User: How does a binder grip a mostly helical surface where greasy side chains lie right beside charged ones? My target is a nuclear transport factor 2 family protein from Nocardioides, and my binder is a nanobody.

Target: MDPHAPGPRSEAVLRRYAAALDARDWHDLAGCLAPDFTSLLVHTGERFDALGHVALTRDYPGAWRVTLEDVVTDGVRAAGRARVTDGASTFHVALFATVGGDALVELVEVWTESEQPPPDRST

Starting nanobody: QVQLVESGGGLVQSGDSLRLSCTASGRIEDFLFVGWYRQAPGKRRELVADIGFFGYKDYADSVKGRFTISRDNTKDTVYLQMNSLKPEDTAVYYCNALAIYDSEDYWGKGTQVTVSS

Backbone model:
């Protein structure tokens, strides 16, 4: 590993994607997605192309903030963990990204339900 | 390349209604959003209303309950129904749309709305 080289390309693309999403910068967000981009929402089985994916986010009501909390990568693929909140409800999402060139080709999302208080585990 | 053409502006009295139309030269349903901005003299251009790909409608607080945005995909047209108009609504109204992979938003040339007291 060259210690002066930029970080892995897949990590950089995923971080740019999350930042654009958080900023609601639809132009930058679309620029993160390849023309043949596809996404899968695992918990619903829904699949989207680039337009549908961006539109799903934009058209969802509320003032959502996105924080990418961790990223691991093998260079081409990255797995990220993000926190998504409007201040009242908080969700966590695992993001499995595949990169081609400087853009996402595939994004698989695994969402939690809304954050809940810890269950009572006393006996 | 898509062109957006506004119509329906004019001079009306306070309390009157107007309906603006924005017709696209391409398929309106292929945009991430289509909507309306307005600019009054000496003010910044501000969002009035837009309608997204999945049909979600967003309105500026100053127009909620008075303005209604709608879309007719068969005519490639977006409408802004403006009821209970006030002098503060006086502005040039611009149609605006974003196609996801184009480098810039599309803008119409604008239509003047003037509300006299």
């Amino acid at each position: 590993m060259d210690p002066h080289a930029p970080g892995p390309r897949s990590e950089a693309v995923l971080r740019r994607y999350a930042a654009a999403l958080d900023a609601r910068d639809w132009h930058d967000l679309a620029g993160c997605l390849a023309p043949d981009f596809t996404s899968l929402l695992v918990h619903t089985g829904e699949r989207f192309d680039a337009l549908g994916h961006v539109a799903l986010t934009r058209d969802y009501p509320g003032a959502w903030r996105v924080t990418l909390e961790d990223v691991v990568t093998d260079g081409v693929r990255a797995a990220g963990r993000a926190r998504v909140t409007d201040g009242a409800s908080t969700f966590h999402v695992a993001l499995f990204a595949t990169v081609g060139g400087d853009a996402l080709v595939e994004l698989v999302e695994v969402w939690t339900e809304s954050e809940q208080p810890p269950p009572d585990r006393s006996t | 390349q898509v062109q957006l053409v506004e119509s329906g502006g004019g001079l009306v009295q306070s309390g009157d209604s107007l309906r603006l139309s924005c017709t696209a030269s391409g398929r309106i349903e292929d945009f991430l959003f289509v909507g309306w901005y307005r600019q009054a003299p000496g003010k910044r251009r501000e969002l009035v209303a837009d309608i997204g790909f999945f049909g979600y409608k967003d309105y500026a607080d100053s127009v909620k309950g008075r303005f209604t945005i709608s879309r007719d995909n068969t005519k490639d047209t977006v409408y802004l129904q403006m009821n209970s108009l006030k002098p503060e609504d006086t502005a040039v109204y611009y149609c605006n749309a974003l196609a996801i992979y184009d480098s810039e938003d599309y803008w119409g040339k604008g239509t003047q709305v003037t509300v006299s007291s």

Advisor: It has to cover target Trp26, Leu51, Val54 and Ala55 while giving nearby Arg58 and Asp59 polar partners to replace displaced water. The nanobody approaches with its three binding loops, CDR1 to CDR3. Numbering runs sequentially along each chain, not by an antibody scheme. All structures and outcomes here are computed, not measured in an assay.

User: With the starting nanobody as the baseline, what does Y101R do?

Advisor: Tyr101 in CDR3 hydrogen-bonds to the backbone of target Leu33 and Ala34 and rests against Pro35 and Ala50. With arginine, computed binding goes down. The new side chain finds no lasting partner, and CDR2 loses some contacts with target Asp59 and Pro61, although binder Leu98 gains one with Trp26. A flexible, charged chain probably fits this patch less well than a ring.

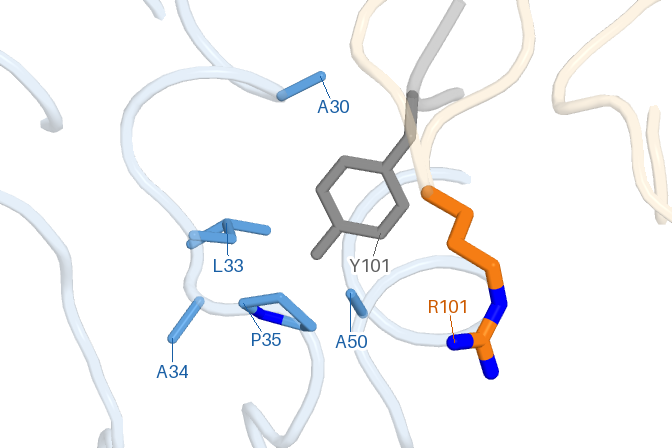
Y101R, with the old side chain gray, the new one orange, and target residues including Leu33, Ala34 and Pro35 blue. Throughout, dashed lines are the polar contacts of just the one model drawn; some don't hold up in repeat predictions, and the text doesn't count them.

User: What about L32F in CDR1?

Advisor: Binder Leu32 nestles among target Trp26, Leu51, Val54, Ala55 and Arg58. This design scores far below the baseline, and the prediction cannot place it reliably. Phenylalanine is also hydrophobic, so the likely problem is fitting a larger, rigid ring into that space.

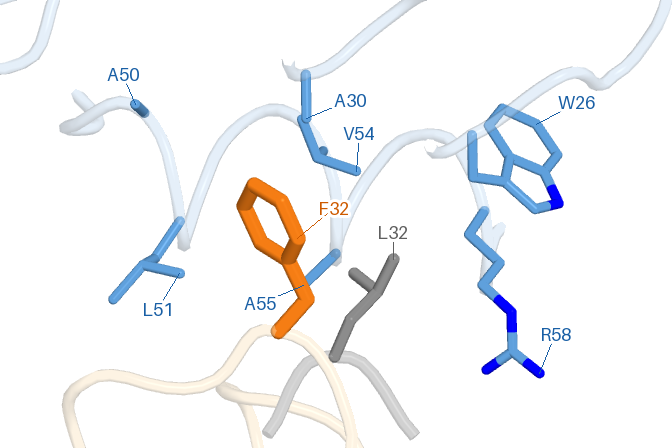
L32F among target residues including Trp26, Leu51, Val54 and Arg58.

User: And L32G, F33W and F54Y together?

Advisor: Besides changing Leu32, this alters binder Phe33, which leans on target Arg58, and Phe54 in CDR2, which covers Ala55, Leu56 and Asp59. The combination is strongly disfavored by the calculation. No dependable arrangement emerges. Stripping away the leucine side chain could leave a cavity, but the three effects cannot be separated.

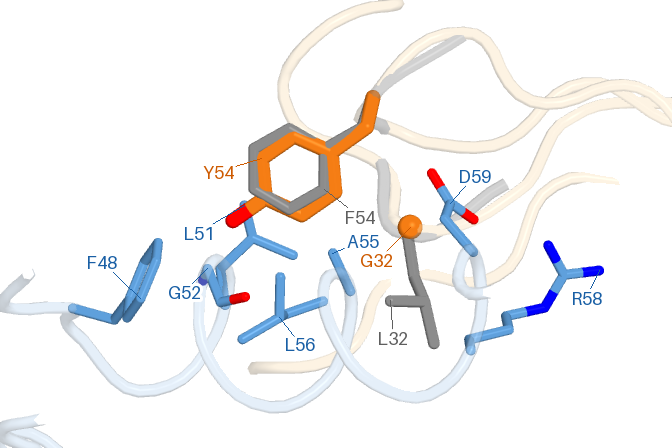
F54Y and L32G laid onto the baseline's pose, near target Leu51, Ala55 and Asp59.

User: What happens with D102A?

Advisor: Asp102 in CDR3 makes a backbone hydrogen bond with target His27. The substitution is predicted to be harmless, though no gain, so aspartate stays. Alanine only grazes His27, suggesting that this bond contributes little.

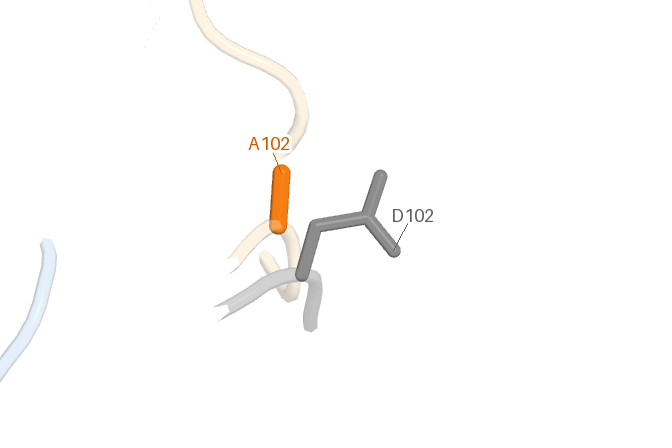
D102A, with no target residue close enough to draw.

User: Suppose CDR2 takes F53D, F54S and Y56I.

Advisor: These three rings together cover target Leu51, Ala55, Leu56, Asp59 and Pro61, and the backbone at binder positions 53 and 54 bonds to Asp59. Computed binding drops sharply, leaving no trustworthy complex to inspect. Losing so much aromatic surface while adding an acid near Asp59 is a plausible cause.

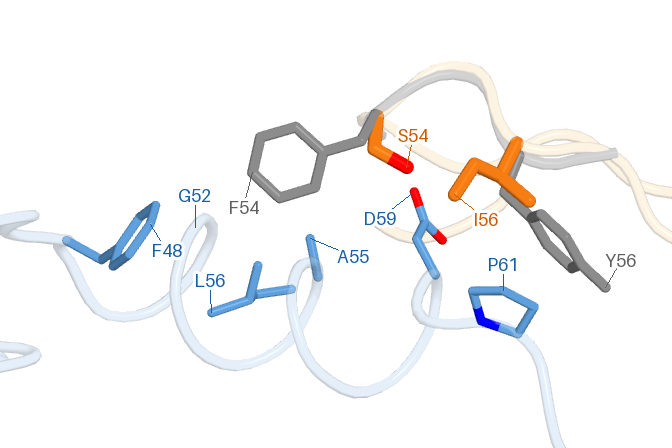
F54S and Y56I laid onto the baseline's pose, near target Leu56, Asp59 and Pro61.

User: How do F33T, F53Y and I100V fare?

Advisor: Binder Phe33 touches target Arg58, Phe53 touches Leu51 and Ala55, and Ile100 in CDR3 touches Ala30, Ala50 and Leu51. The design scores below the baseline. Tyr53 and Val100 still make nonpolar contacts, but Thr33 hardly reaches Arg58, and the hydrogen bonds from binder 53 to Asp59 and 101 to Ala34 disappear. Any of these losses might contribute.

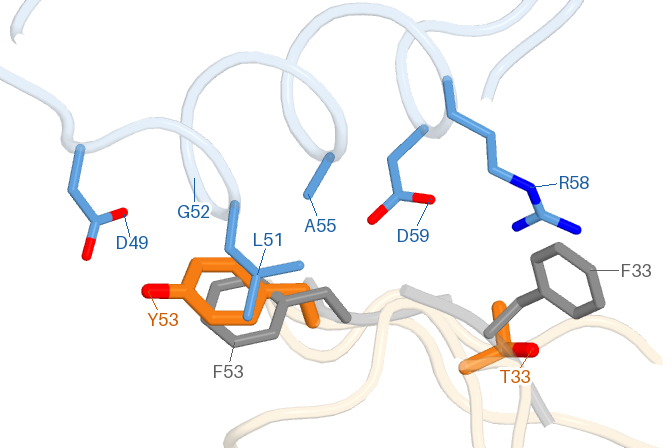
F53Y and F33T beside target Leu51, Ala55, Arg58 and Asp59.

User: What does F54Y do alone?

Advisor: Binder Phe54 lies against target Ala55, Leu56 and Asp59. Computed binding goes up, and this design becomes the baseline. Tyrosine keeps those contacts and the backbone bond to Asp59, while also touching target Gly52 and hydrogen-bonding to its backbone. The added hydroxyl seems to anchor a ring that already fits.

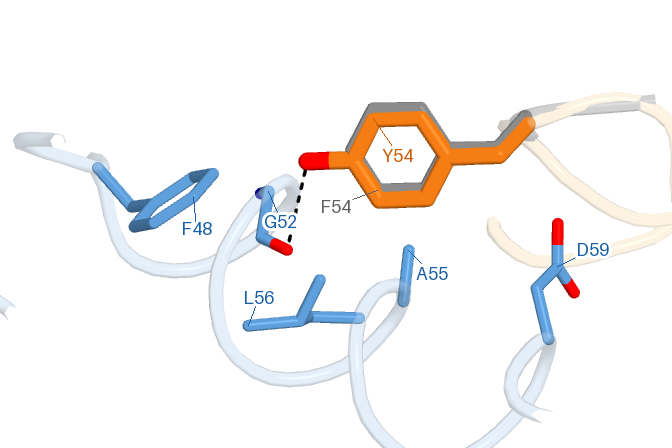
F54Y beside target Gly52, Ala55, Leu56 and Asp59.

User: What if F53H, D58E and L98F are added?

Advisor: Binder Phe53 rests on target Leu51 and Ala55, binder Asp58 has no stable contact, and Leu98 in CDR3 just brushes target Trp26. The set is predicted to be helpful, and all three join the baseline. His53 preserves the old contacts, Glu58 stays unengaged, and Phe98 presses against target Trp26 and His27. Binder Tyr101 gains Leu51 and a hydrogen bond to Asp49, while Ile100 loses Ala50. Better coverage of Trp26 may explain the gain, but no substitution is isolated.

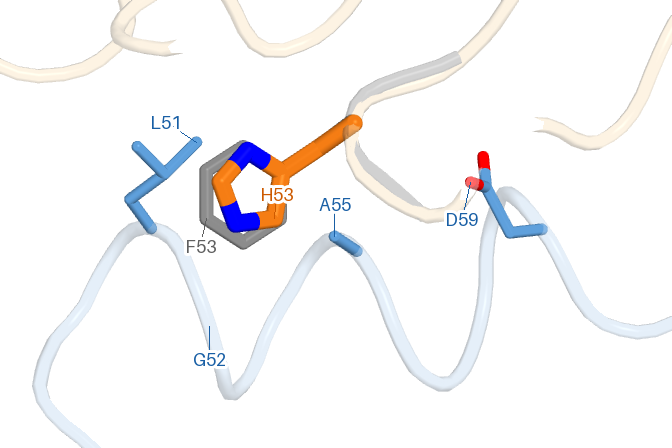
F53H beside target Leu51, Gly52, Ala55 and Asp59.

User: And I100V by itself?

Advisor: Binder Ile100 now sits against target Ala30, Leu51 and Val54. The design scores about level with the baseline, which keeps isoleucine. Valine holds all three contacts and adds Ala50, although binder Tyr101 loses its hold on Asp49, Ala50 and Leu51. A slightly smaller branched side chain apparently suffices.

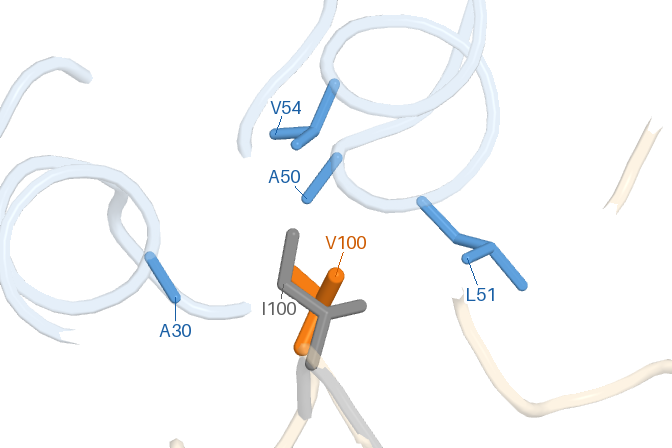
I100V among target Ala30, Ala50, Leu51 and Val54.

User: What about G55R, I100G and S103Q?

Advisor: Binder Gly55 bonds through its backbone to target Asp59, Ile100 occupies that same nonpolar patch, and Ser103 skims target His27 and Ala30. The calculation strongly disfavors this design and cannot settle on a placement. Glycine would leave the patch uncovered, though either larger newcomer could also interfere.

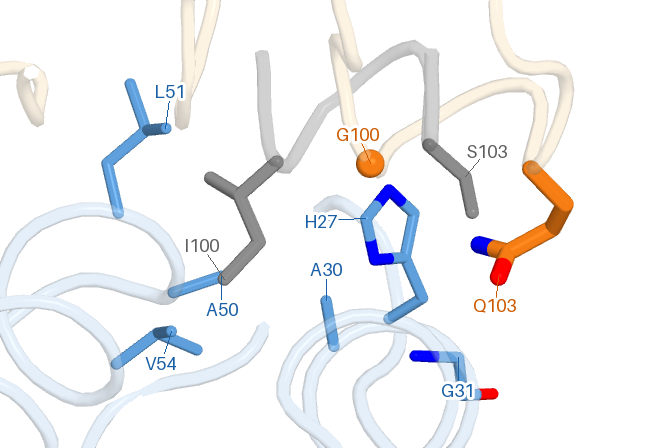
I100G and S103Q near target His27, Ala30, Leu51 and Val54.

User: How does Y54H compare?

Advisor: Binder Tyr54 spans target Gly52, Ala55, Leu56 and Asp59. Histidine is predicted to be harmful. It retains Ala55 and Asp59 but gives up Leu56 and Gly52, including the Gly52 hydrogen bond, and binder Tyr101 also loses contacts. The smaller, more polar ring probably cannot bridge the same surface.

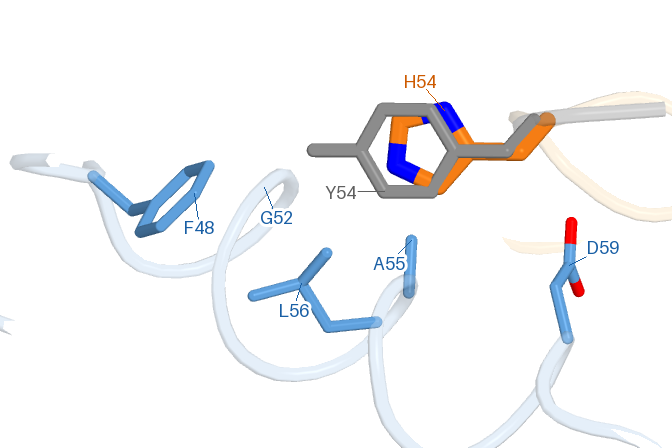
Y54H beside target Gly52, Ala55, Leu56 and Asp59.

User: Take F33Y, I100R and Y101N. What changes?

Advisor: In the baseline, binder Phe33 touches target Trp26 and Arg58, Ile100 covers Ala30, Leu51 and Val54, and Tyr101 engages Asp49, Ala50 and Leu51. Computed binding falls steeply. Arg100 bonds to the backbone of target Ala30 and Leu33, but Asn101 has no regular partner, and binder positions 33 and 98 both lose Trp26. The new hydrogen bonds apparently cannot repay the lost packing.

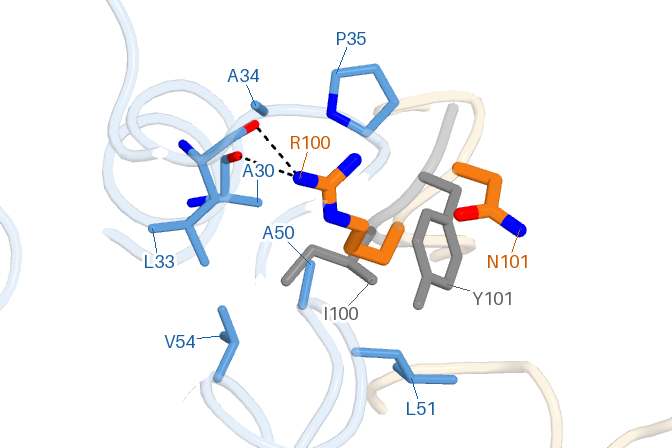
I100R and Y101N near target Ala30, Leu33, Ala50 and Leu51.

User: And D50N, F98P and Y101N?

Advisor: Binder Asp50 in CDR2 forms a salt bridge with target Arg58, Phe98 covers Trp26 and His27, and Tyr101 bonds to Asp49. This design lands far below the baseline, with no reliable bound structure. It removes a charge pair and two rings, and proline may distort CDR3, so the cause remains unresolved.

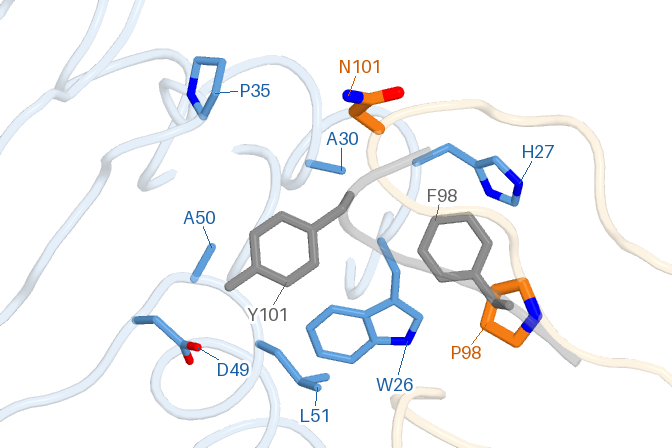
Y101N and F98P laid onto the baseline's pose, near target Trp26, His27 and Asp49.

User: What does G55S do?

Advisor: Gly55 in CDR2 offers a backbone hydrogen bond to target Asp59. Computed binding is essentially unchanged, and glycine stays. Serine makes the same bond, presumably because a small side chain leaves the backbone in place.

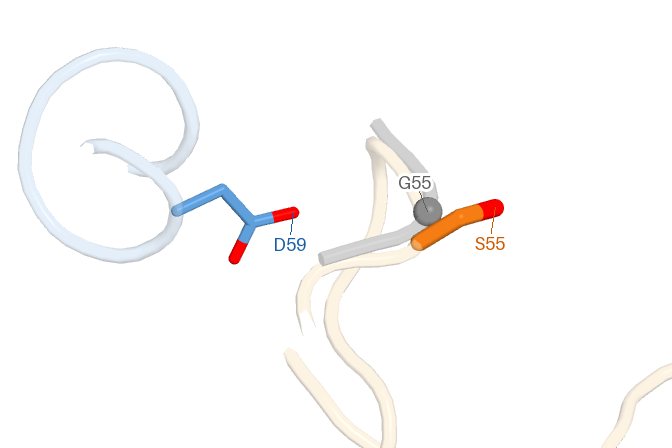
G55S beside target Asp59.

User: How about E29M, Y54D and Y56L?

Advisor: Binder Glu29 in CDR1 scarcely meets target Leu51, Tyr54 reaches from Gly52 to Asp59, and Tyr56 lies on Asp59 and Pro61. The combination is disfavored by the calculation. Met29 remains peripheral, Leu56 of the binder misses Pro61, and Asp54 loses target Gly52 and Leu56 while bringing its negative charge near Asp59. Binder Tyr101 also loses contacts, though Asp105 gains target His27. Repulsion and reduced packing probably both matter.

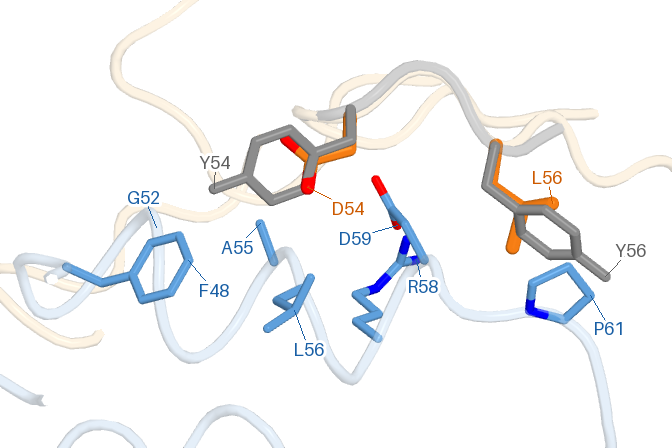
Y54D and Y56L near target Gly52, Ala55, Asp59 and Pro61.

User: What follows from D30F, F33E and Y56K?

Advisor: Binder Asp30 lightly touches target Leu51, Phe33 contacts Trp26 and Arg58, and Tyr56 contacts Asp59 and Pro61. Together the substitutions are predicted to be harmful. Phe30 settles onto Leu51 and Glu33 forms a salt bridge with Arg58, but Glu33 misses Trp26 and Lys56 misses Pro61. Complementary charges seem insufficient to replace the rings here.

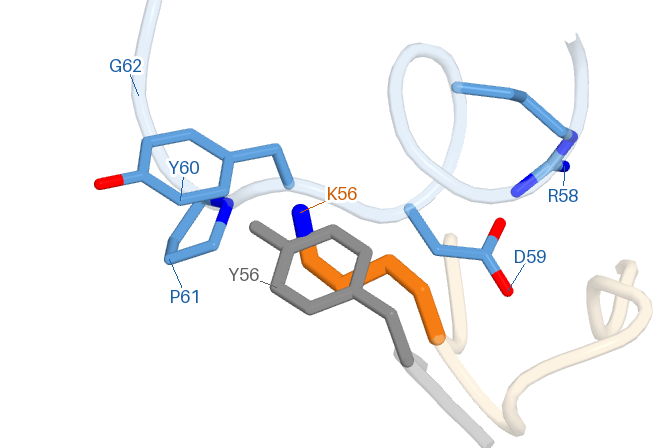
Y56K near target Arg58, Asp59 and Pro61.

User: And Y54M, F98L and S103T?

Advisor: Binder Tyr54 bonds to target Gly52 and Asp59, Phe98 covers Trp26 and His27, and Ser103 sits at the edge of His27 and Ala30. Computed binding goes down a long way. Met54 touches target Phe48, Ala55 and Leu56 but loses Gly52, Leu98 disengages, and Thr103 meets His27. Binder His53 and Gly55 lose their bonds to Asp59, as does Tyr101 to Asp49. The two replaced rings may help position their loops, although this design cannot establish that.

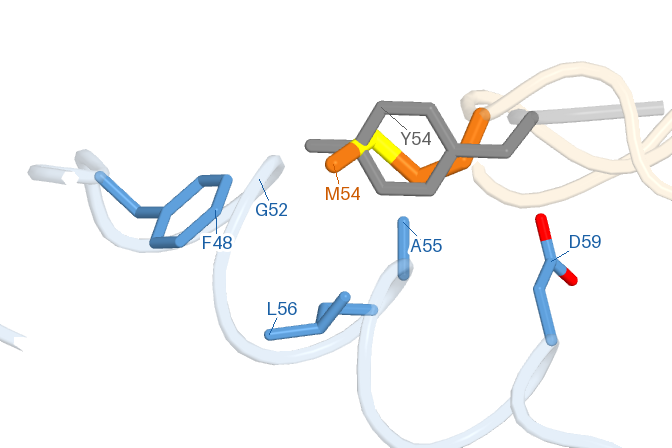
Y54M beside target Phe48, Ala55, Leu56 and Asp59.

User: Which design comes out best overall?

Advisor: The baseline carrying F53H, F54Y, D58E and L98F. Its computed binding is far above the starting nanobody's, and its interface is predicted with confidence.

Final nanobody: QVQLVESGGGLVQSGDSLRLSCTASGRIEDFLFVGWYRQAPGKRRELVADIGHYGYKEYADSVKGRFTISRDNTKDTVYLQMNSLKPEDTAVYYCNAFAIYDSEDYWGKGTQVTVSS

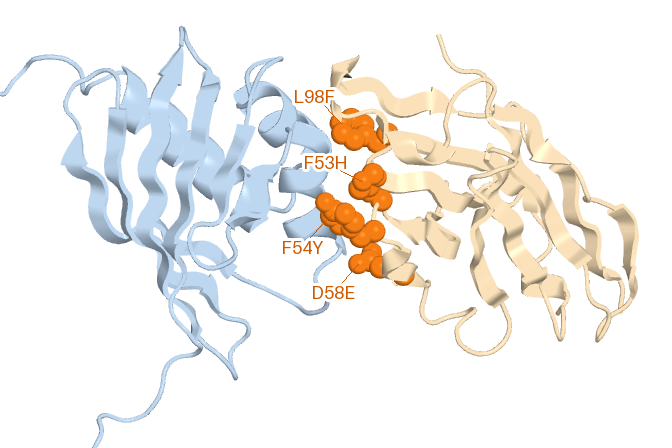
The final complex, with the target pale blue, the binder pale orange, and side chains that differ from the start as orange spheres.

User: What does this target want from a binder?

Advisor: The predictions favor a closely fitted nonpolar center, with leucine at binder position 32 and isoleucine or valine at 100 covering target Leu51 and Val54. Around it, the best design places binder Phe33 and Phe98 against target Trp26, Tyr101 by Asp49 and Ala50, His53 on Leu51 and Ala55, and Tyr56 on Pro61. The clearest single gain is tyrosine at binder 54, which combines packing with a hydrogen bond to target Gly52.

For the target's charges, that design pairs binder Asp50 with Arg58 and offers the backbone of positions 53 to 55 to Asp59. Serine at binder 55 and alanine at 102 are tolerated. The calculations argue against phenylalanine at 32, histidine at 54, arginine at 101, and combinations that strip the nonpolar center or trade contacting rings for small or charged side chains, even when a new salt bridge or hydrogen bond appears.